Reading an Antibody Interface on a Paenibacillus Stress Protein, One Substitution at a Time

The target is a stress protein from Paenibacillus; the sequence shown may be one domain of it.

Target sequence: MYEHLVLLKVKDSFTAEQREETVKKALAFKEEVPGILGISAGVIETENPQHKQGFALALRLTFEDKQACLHYDAHPAHQAFLKEVGPYIEEIIIADYPF

Starting antibody, heavy and light variable domains, each chain numbered sequentially from its first residue: VH: QVQLPESGPRLVKPSETLSLTCSVSGESDPSPIYIDTWIRQHPGKGLEWIGNIYSDGLTFYSPSLKTRLTISIDTSKNQFYLRLNSATAADTAVYYCAREIQEKNDYFGYLPVGMVWGQGTTVTVSS VL: DIVMTQSPLSLPVTPGEPASISCRSSQSLLWIGRYYFLDWYLQKPGQSPQLLIYLASNRASGVPDRFSGSGSGTYFTLKISRVEAEDVGVYYCMQDLQDPQTFGQGTKVEIK

Folding the sequences together gives this model.
């Protein structure tokens, strides 16, 4: 199995409603993209600013294998999502690992 | 080198459907996903994006055309299609197909690195 | 829609001299805090457009190094360090940040 973790820092102009909509769109990947075994996404509620580091959204995708993760990376649903959200993203952290 | 010849009728009567085919060939290292695009150029004017289609059939359309517009794909033939219903003289233009080139990048997934264009086909809508 | 405004719309040039074209977008073209989704195309007389510059500053394969792109945010520039006769045609900037993709009006470059 292969884990894909994403943290997003977004512009202040990206409203709470837009952030929640983004989470809903990310959760929809489970039905749109082959090879996703599990997904979670949410607005980050970490209270300590030193731990949060200004990041606002988190995504976790579990894939069947690394190949499924690579196919997600190139998948049109993922690319359309990035085209829509990307203008509001200030920073991304990605962690990929097998398990 | 990638080639994208456009084909279809050059003369269309008002109220009829404008219908074009783009055939893609010559890719030596094809992307795992297709992002194929239609663009038009009115006589003496600039370029206007019409819409695109991904290899899985997902489409995006220009808001001004979307009520009349259908873009479709046949991946087994490496072809994609434009249908524009209820044609008027305002639809007279050179129609281009294009394929968006994408490259894997070291920061984030795939990035669009521009388009390769067909040679264009002139469509005249006239009574 | 993102409006793209080019300046100048007509640019008469003398071969061997530099040329500069500007493109302004109605909103920032920044994507994921890192890339500007701004391309430059040249449409030579009687031809389809061909890519010159992608992601604001990267020359496409086979494009001479006399062409350079720069800019950030909402303001971008294409420069030709020494214009050659084969550089005539209409230059377009294009944004690929949002659908619909949109083009500038074009800049016609021609020999004086």
């Amino acid at each position: 199995m292969y884990e894909h973790l994403v943290l997003l820092k977004v512009k202040d102009s990206f409203t709470a409603e837009q952030r929640e909509e983004t989470v809903k769109k990310a959760l929809a990947f489970k039905e749109e993209v082959p090879g996703i075994l599990g997904i979670s996404a949410g607005v980050i509620e970490t209270e300590n600013p030193q731990h949060k580091q200004g990041f606002a959204l988190a995504l976790r995708l579990t894939f069947e294998d690394k190949q499924a993760c690579l196919h997600y990376d190139a998948h049109p649903a993922h690319q359309a999502f990035l085209k829509e959200v990307g203008p509001y993203i200030e920073e991304i952290i990605i962690a990929d690992y097998p398990f | 080198q990638v080639q994208l010849p456009e084909s279809g009728p050059r003369l269309v009567k008002p109220s009829e459907t404008l219908s074009l085919t783009c055939s893609v060939s010559g890719e030596s290292d094809p992307s795992p996903i297709y992002i194929d695009t239609w663009i038009r150029q009115h006589p003496g004017k600039g370029l206007e994006w019409i819409g695109n289609i991904y290899s899985d059939g997902l489409t995006f359309y220009s808001p001004s055309l979307k009520t009349r517009l259908t873009i479709s794909i046949d991946t087994s033939k490496n072809q994609f299609y434009l249908r524009l219903n209820s044609a008027t003289a305002a639809d007279t233009a050179v129609y281009y197909c294009a394929r968006e080139i994408q490259e894997k990048n070291d920061y984030f997934g795939y990035l669009p690195v521009g388009m390769v264009w067909g040679q264009g086909t002139t469509v005249t809508v006239s009574s | 829609d993102i409006v793209m405004t080019q300046s100048p719309l007509s640019l008469p040039v003398t071969p061997g001299e530099p040329a500069s074209i500007s493109c302004r977008s109605s909103q920032s073209l920044l994507w994921i805090g890192r890339y500007y989704f701004l391309d430059w195309y040249l449409q030579k007389p009687g031809q389809s457009p061909q890519l010159l510059i992608y992601l604001a500053s990267n020359r496409a394969s086979g494009v001479p190094d006399r062409f350079s792109g720069s800019g950030s945010g909402t303001y971008f520039t294409l420069k030709i360090s020494r214009v050659e006769a084969e550089d005539v045609g209409v230059y377009y900037c294009m944004q690929d940040l949002q659908d619909p993709q949109t083009f500038g009006q074009g800049t016609k470059v021609e020999i004086k």

Every structure and every outcome below is computed, with a model judging each predicted interface, and nothing has been measured, so whether any of these antibodies really binds is unknown.

1. The starting antibody is the first incumbent. In the first light-chain loop, CDR-L1, what happens when L30E and W31F are made together? The candidate scores above the incumbent, and both substitutions are carried forward. Light Leu30 made only slight contact with target Gly86 and Pro87, whereas Glu30 forms a salt bridge with target Lys11. Light Trp31 packed against target Leu82, Gly86 and Pro87 and hydrogen-bonded to the backbone of Leu82; Phe31 keeps the packing but loses that bond. The new pairing of opposite charges may explain the gain, though the two changes are not separated.

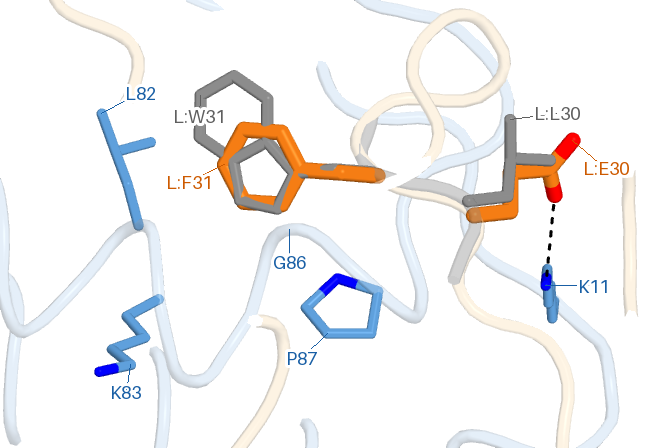
Light L30E and W31F near target Lys11, Leu82, Lys83, Gly86 and Pro87, with the old side chains in gray, the new ones in orange and the target's residues in blue. In every panel, a dashed line is a polar contact in that particular model; the discussion ignores those that don't recur across predictions.

2. Next come four substitutions at once: heavy I33V in CDR-H1, heavy E100Q and Q102L in CDR-H3, and light Q98E in CDR-L3. Do they help as a set? They do: the candidate scores above the incumbent and replaces it, with all four kept. Yet the contacts hardly move. Heavy Val33 packs on target Ala74 and Gln79 just as Ile33 did, heavy residue 102 still only grazes Gln79, and heavy 100 and light 98 have no steady partner before or after. The contacts therefore don't explain the improvement, and no single change can claim it.

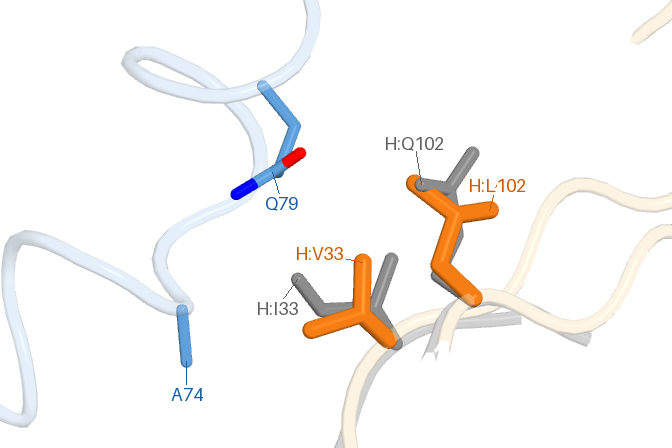
Heavy I33V and Q102L beside target Ala74 and Gln79.

3. Heavy Asp56, in CDR-H2, lies against target Pro76. Would an aromatic ring serve better there, as in D56Y? The candidate scores level with the incumbent, so Asp56 stays. Tyr56 also packs on Pro76, but its neighbor heavy Tyr54 changes partners, giving up Pro76 to pack on and hydrogen-bond with target Lys83. A contact gained for a contact lost may be why the prediction barely moves.

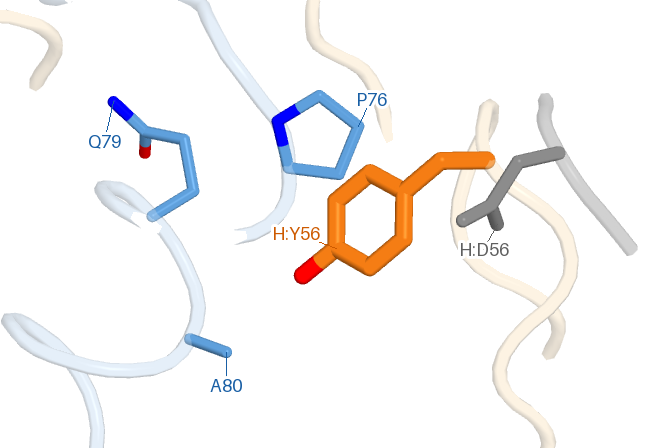
Heavy D56Y near target Pro76, Gln79 and Ala80, with the old binder laid onto the new pose.

4. What if several large side chains are exchanged together: heavy I35A in CDR-H1, heavy Y54L and L58F in CDR-H2, and light F31L in CDR-L1? This candidate scores far below the incumbent and is dropped. In the incumbent, heavy Tyr54 packs on target Pro76, Gln79 and Ala80, and light Phe31 on Leu82, Gly86 and Pro87; heavy Ile35 has no steady target contact and heavy Leu58 only a slight one with Ala80. The model can't place the new version reliably, so its contacts can't be read. Loss of two aromatic rings from the interface may contribute, but the blame can't be divided.

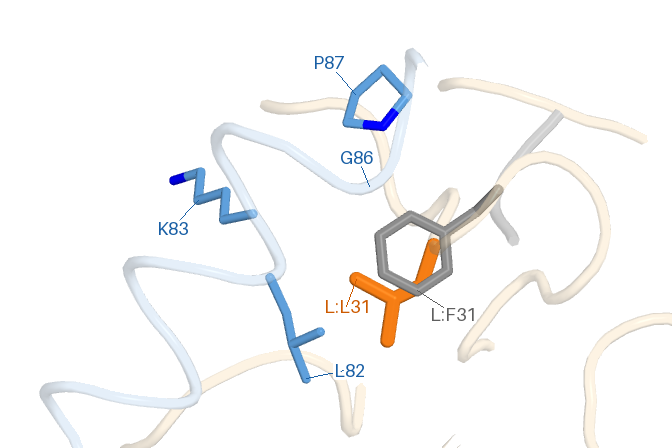
Light F31L near target Leu82, Lys83, Gly86 and Pro87.

5. Can the antibody accept heavy Y110V in CDR-H3 together with light S28D and G33S in CDR-L1 and light D99N in CDR-L3? It scores far below the incumbent, which stands. Heavy Val110 still packs on target Asp73 and Ala74 and adds backbone hydrogen bonds to Asp73 and Gln79. Light Ser33 bonds through its side chain to the backbone of Ile89 and Glu90, where Gly33 had paired backbone to backbone with Ile89. Light residue 28 has no steady contact either way. Meanwhile the whole pose shifts, and two salt bridges vanish: light Asp99 with Lys83, and heavy Lys104 with Asp73. Those lost charge pairs probably outweigh the new hydrogen bonds.

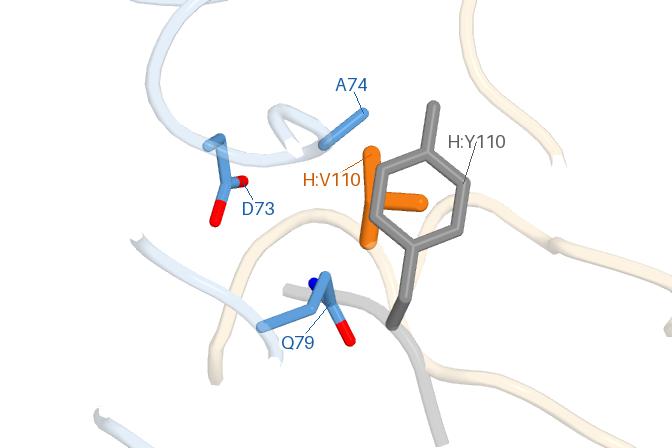
Heavy Y110V near target Asp73, Ala74 and Gln79.

6. Two acidic residues of CDR-L3, light Asp96 and Asp99, both form salt bridges with target Lys83. What follows from replacing them through D96Y and D99L? The prediction drops far below the incumbent, and neither substitution is kept. Tyr96 and Leu99 each make only passing contact with Lys83. The likely reason is charge, since neither newcomer carries the negative charge that a lysine attracts. The test doesn't show whether one aspartate alone would suffice.

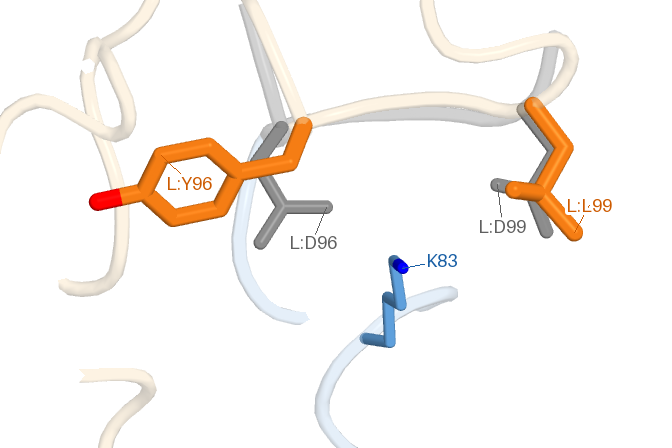
Light D96Y and D99L around target Lys83.

7. How does the heavy chain fare with D56N in CDR-H2 and L102N, G109Q and Y110K in CDR-H3? Again the candidate lands far below the incumbent, which is unchanged. Asn56 still packs on target Pro76, and Gln109 gains packing on Leu70 and Asp73 plus a backbone hydrogen bond to Asp73. On the other side of the ledger, Lys110 keeps Ala74 but not Asp73, Asn102 loses its light touch on Gln79, and heavy Val33 lets go of Gln79. Heavy Lys104 also loses its salt bridge with Asp73, a plausible part of the cost, though four changes came together.

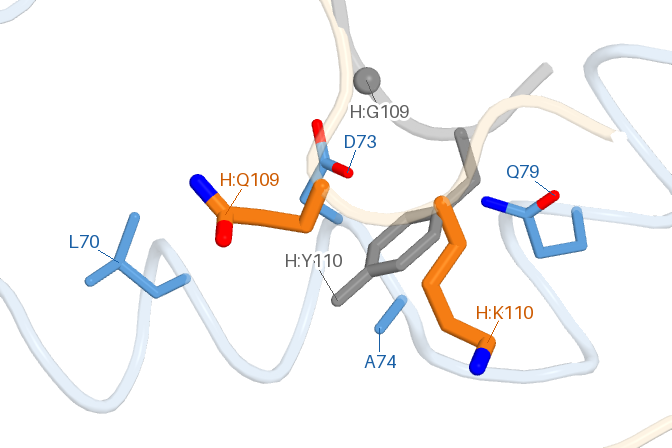
Heavy G109Q and Y110K near target Leu70, Asp73, Ala74 and Gln79.

8. Heavy Y54V and light F31L put smaller aliphatic side chains in place of two aromatic ones. Does the interface tolerate that? The score is far below the incumbent's, and both original residues remain. Heavy Tyr54 had packed on target Pro76, Gln79 and Ala80, and light Phe31 on Leu82, Gly86 and Pro87. With no dependable placement for the new version, there are no contacts to compare. Reduced bulk and lost aromaticity may matter, but this pair doesn't reveal at which position.

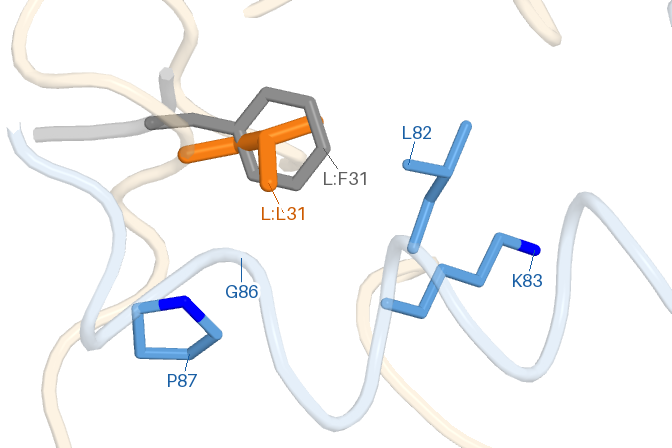
Light F31L beside target Leu82, Lys83, Gly86 and Pro87.

9. Heavy L102M in CDR-H3 and light L97F in CDR-L3 exchange one nonpolar side chain for another. Is the effect equally mild? No: the candidate scores below the incumbent and is set aside. Met102 still grazes target Gln79, and Phe97 still packs on Pro87. Elsewhere, heavy Tyr107 gains packing on Ile92 and a hydrogen bond to its backbone, while heavy Tyr54 leaves Pro76 and hydrogen-bonds with Lys83. These contacts don't explain the decline.

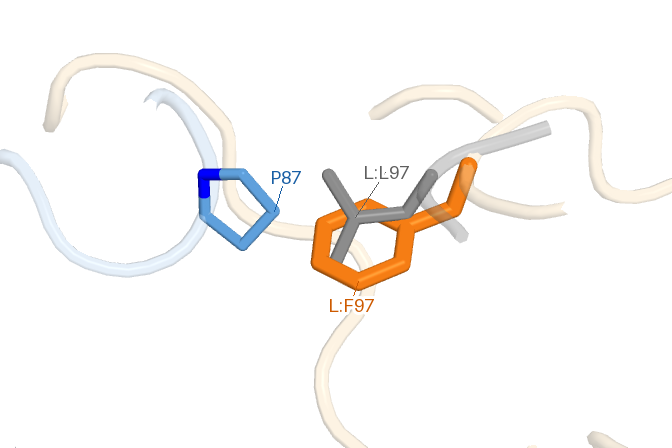
Light L97F next to target Pro87.

10. Suppose light Phe31 gains a hydroxyl through F31Y while light L97V trims a nearby nonpolar contact. Which way does the prediction go? Neither way: the candidate scores level with the incumbent, which is retained. Tyr31 keeps the packing on target Leu82, Gly86 and Pro87 and adds a hydrogen bond to the backbone of Leu82. Val97 still packs on Pro87, and heavy Phe108 picks up Ile94. Both newcomers preserve the nonpolar character of their positions, which may be why little changes.

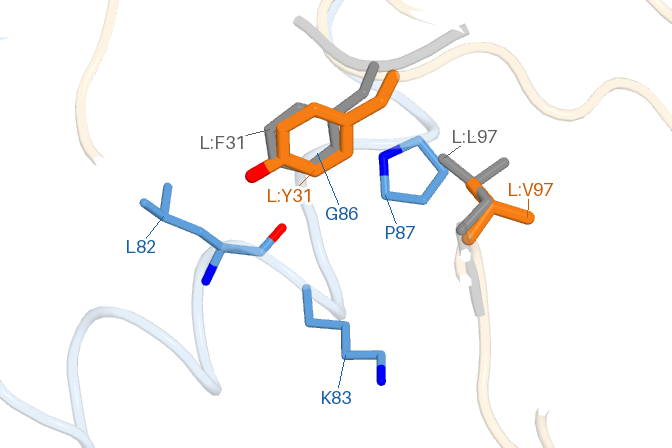
Light F31Y and L97V near target Leu82, Lys83, Gly86 and Pro87.

11. Could CDR-L1 take a positive charge at light F31K along with a small methyl group at light G33A? The candidate scores far below the incumbent, so both residues stay as they were. Phe31 had packed on target Leu82, Gly86 and Pro87, and Gly33 had paired backbone to backbone with Ile89. The model offers no trustworthy pose for the replacement. A charged lysine probably suits that largely nonpolar patch poorly, but G33A may share the fault.

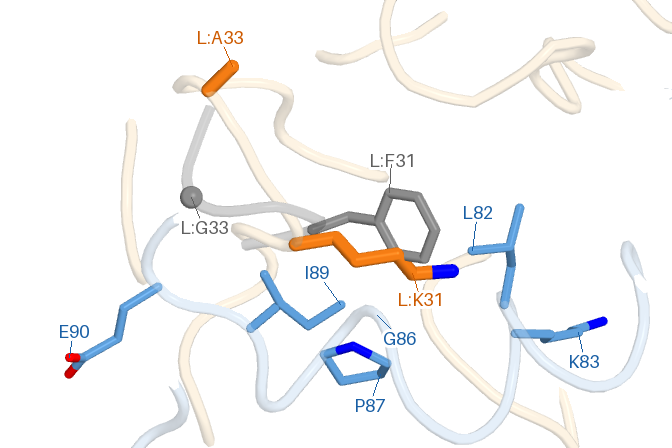
Light F31K and G33A with target Leu82, Lys83, Gly86, Pro87, Ile89 and Glu90, the variant laid onto the earlier design's pose.

12. What does light F31Y do alone? It scores level with the incumbent, and Phe31 remains. Tyr31 packs on the same target residues, Leu82, Gly86 and Pro87, this time without a modelled hydrogen bond to Leu82, and heavy Phe108 again gains Ile94. The shared aromatic ring is a likely reason that the two residues look interchangeable.

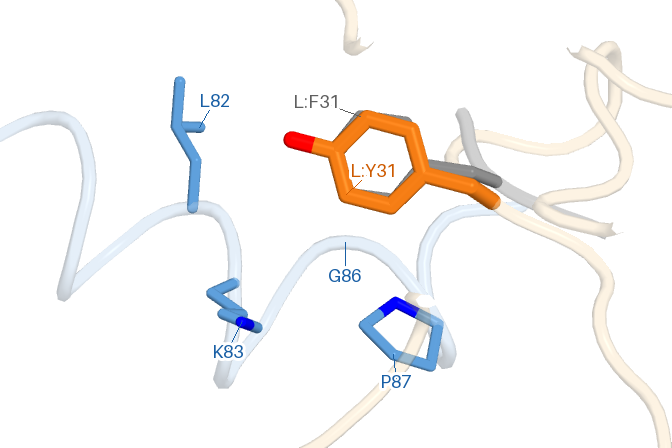
Light F31Y near target Leu82, Lys83, Gly86 and Pro87.

13. Heavy Tyr54 packs on target Pro76, Gln79 and Ala80. What if Y54D replaces it with a small, charged side chain? The candidate scores above the incumbent and takes its place, carrying Asp54 forward. Asp54 retains only a slight contact with Pro76, so the contacts point to a loss and don't explain the gain. Because this substitution stands alone, the improvement does belong to it.

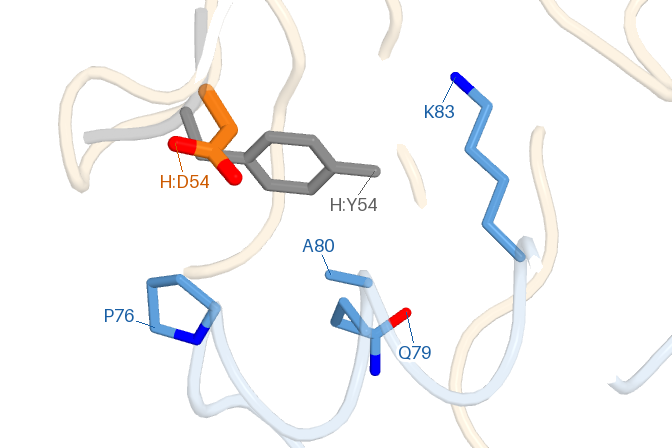
Heavy Y54D near target Pro76, Gln79, Ala80 and Lys83.

14. Now heavy V33P in CDR-H1 and F108Y in CDR-H3 join light F31R and G33L in CDR-L1. Does the new incumbent absorb them? It doesn't; the candidate scores far below and is discarded. The originals cover much of the interface: heavy Val33 on target Ala74 and Gln79, heavy Phe108 on Leu82, light Phe31 on Leu82, Gly86 and Pro87, and light Gly33 paired with the Ile89 backbone. No reliable pose emerges for the new set. Charged Arg31 may be unwelcome on a nonpolar patch, but four changes obscure the cause.

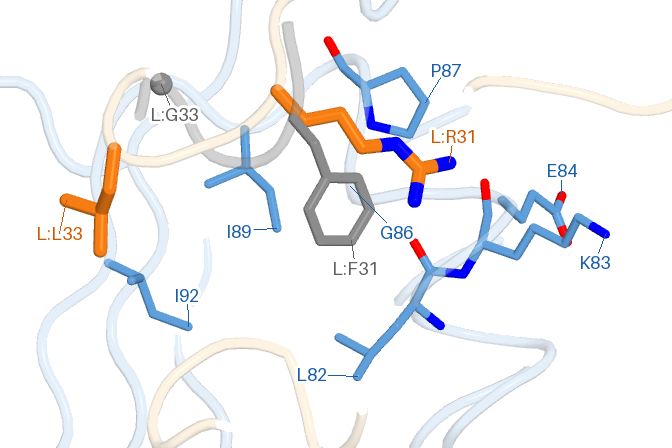
Light F31R and G33L with target Leu82, Lys83, Glu84, Gly86, Pro87, Ile89 and Ile92, the variant laid onto the earlier design's pose.

15. Heavy Pro32, in CDR-H1, lightly touches target Ala74. Is a charged residue acceptable there, as in P32D? The candidate scores below the incumbent, and Pro32 is kept. Asp32 has no steady target contact. A charged side chain probably has little to gain beside alanine's methyl group, and here the change was tested alone.

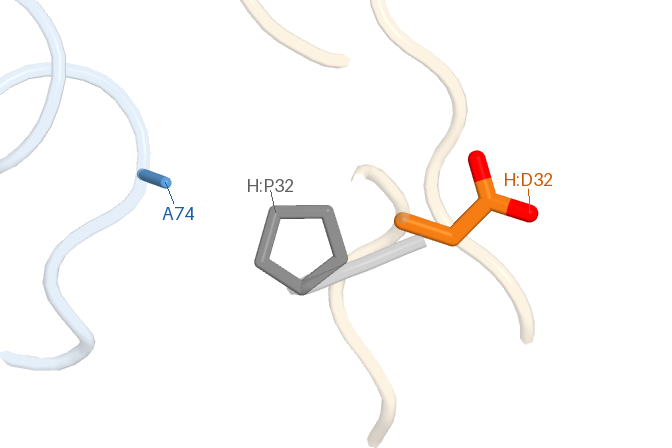
Heavy P32D near target Ala74.

16. Finally, heavy D54Y restores the earlier tyrosine while light D99N removes a charge from CDR-L3. Where does this leave the prediction? Below the incumbent, so neither is adopted. Tyr54 packs on target Pro76 once more, but Asn99 only brushes Lys83, where Asp99 had formed a salt bridge. Light Asp96 gains a salt bridge and a backbone hydrogen bond with Lys83, yet the score doesn't recover. Both the returning tyrosine and the lost charge may contribute.

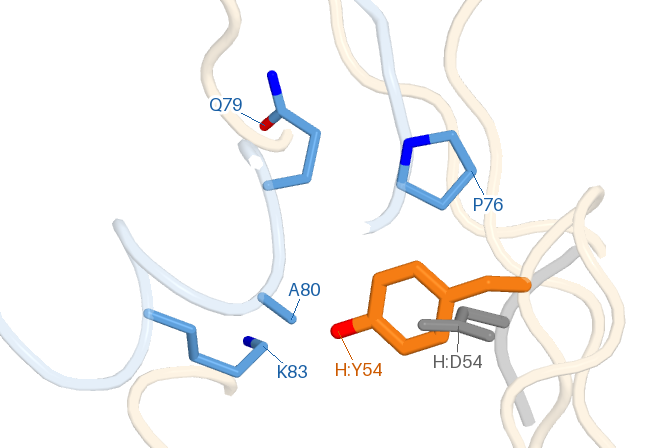
Heavy D54Y near target Pro76, Gln79, Ala80 and Lys83.

The overall best is the candidate from paragraph 13, which scores far above the starting antibody. It carries heavy I33V, Y54D, E100Q and Q102L, and light L30E, W31F and Q98E.

Final design, heavy and light variable domains: VH: QVQLPESGPRLVKPSETLSLTCSVSGESDPSPVYIDTWIRQHPGKGLEWIGNIDSDGLTFYSPSLKTRLTISIDTSKNQFYLRLNSATAADTAVYYCARQILEKNDYFGYLPVGMVWGQGTTVTVSS VL: DIVMTQSPLSLPVTPGEPASISCRSSQSLEFIGRYYFLDWYLQKPGQSPQLLIYLASNRASGVPDRFSGSGSGTYFTLKISRVEAEDVGVYYCMQDLEDPQTFGQGTKVEIK

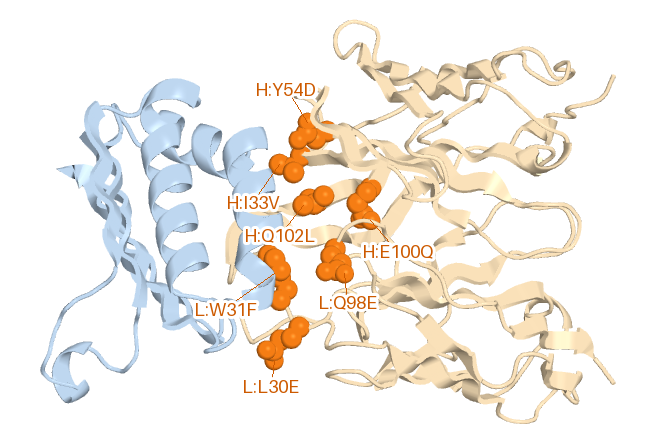
The whole final complex, with the target in pale blue, the binder in pale orange and the side chains that differ from the start as orange spheres.

What does this target want from a binder? On the light chain, the predictions favor an aromatic residue at 31, facing target Leu82, Gly86 and Pro87. Phe and Tyr score alike there, while Leu, Lys and Arg appear only in groups that fare far worse. They also favor acidic residues near the target's lysines: Glu30 for Lys11, and Asp96 and Asp99 for Lys83. Every candidate lacking Asp99 loses ground, though never through that change alone. Gly33 is best left alone, since Ser, Ala and Leu all occur in failing combinations, and position 97 should stay nonpolar, with Leu the safe choice.

On the heavy chain, Val33 suits target Ala74 and Gln79, and Pro32 is preferred to Asp. Asp54 is favored over Tyr, despite touching less. Position 56 takes Asp or Tyr equally well. Keeping Tyr110 and Phe108 is prudent, because their replacements were tried only within failing groups. Lys104 was never changed, but its salt bridge with target Asp73 is missing from two of the weakest predictions, so it seems worth protecting. Above all, avoid stripping the negative charges around Lys83 or placing a positive one at light 31, and remember that more contacts did not always mean a better prediction.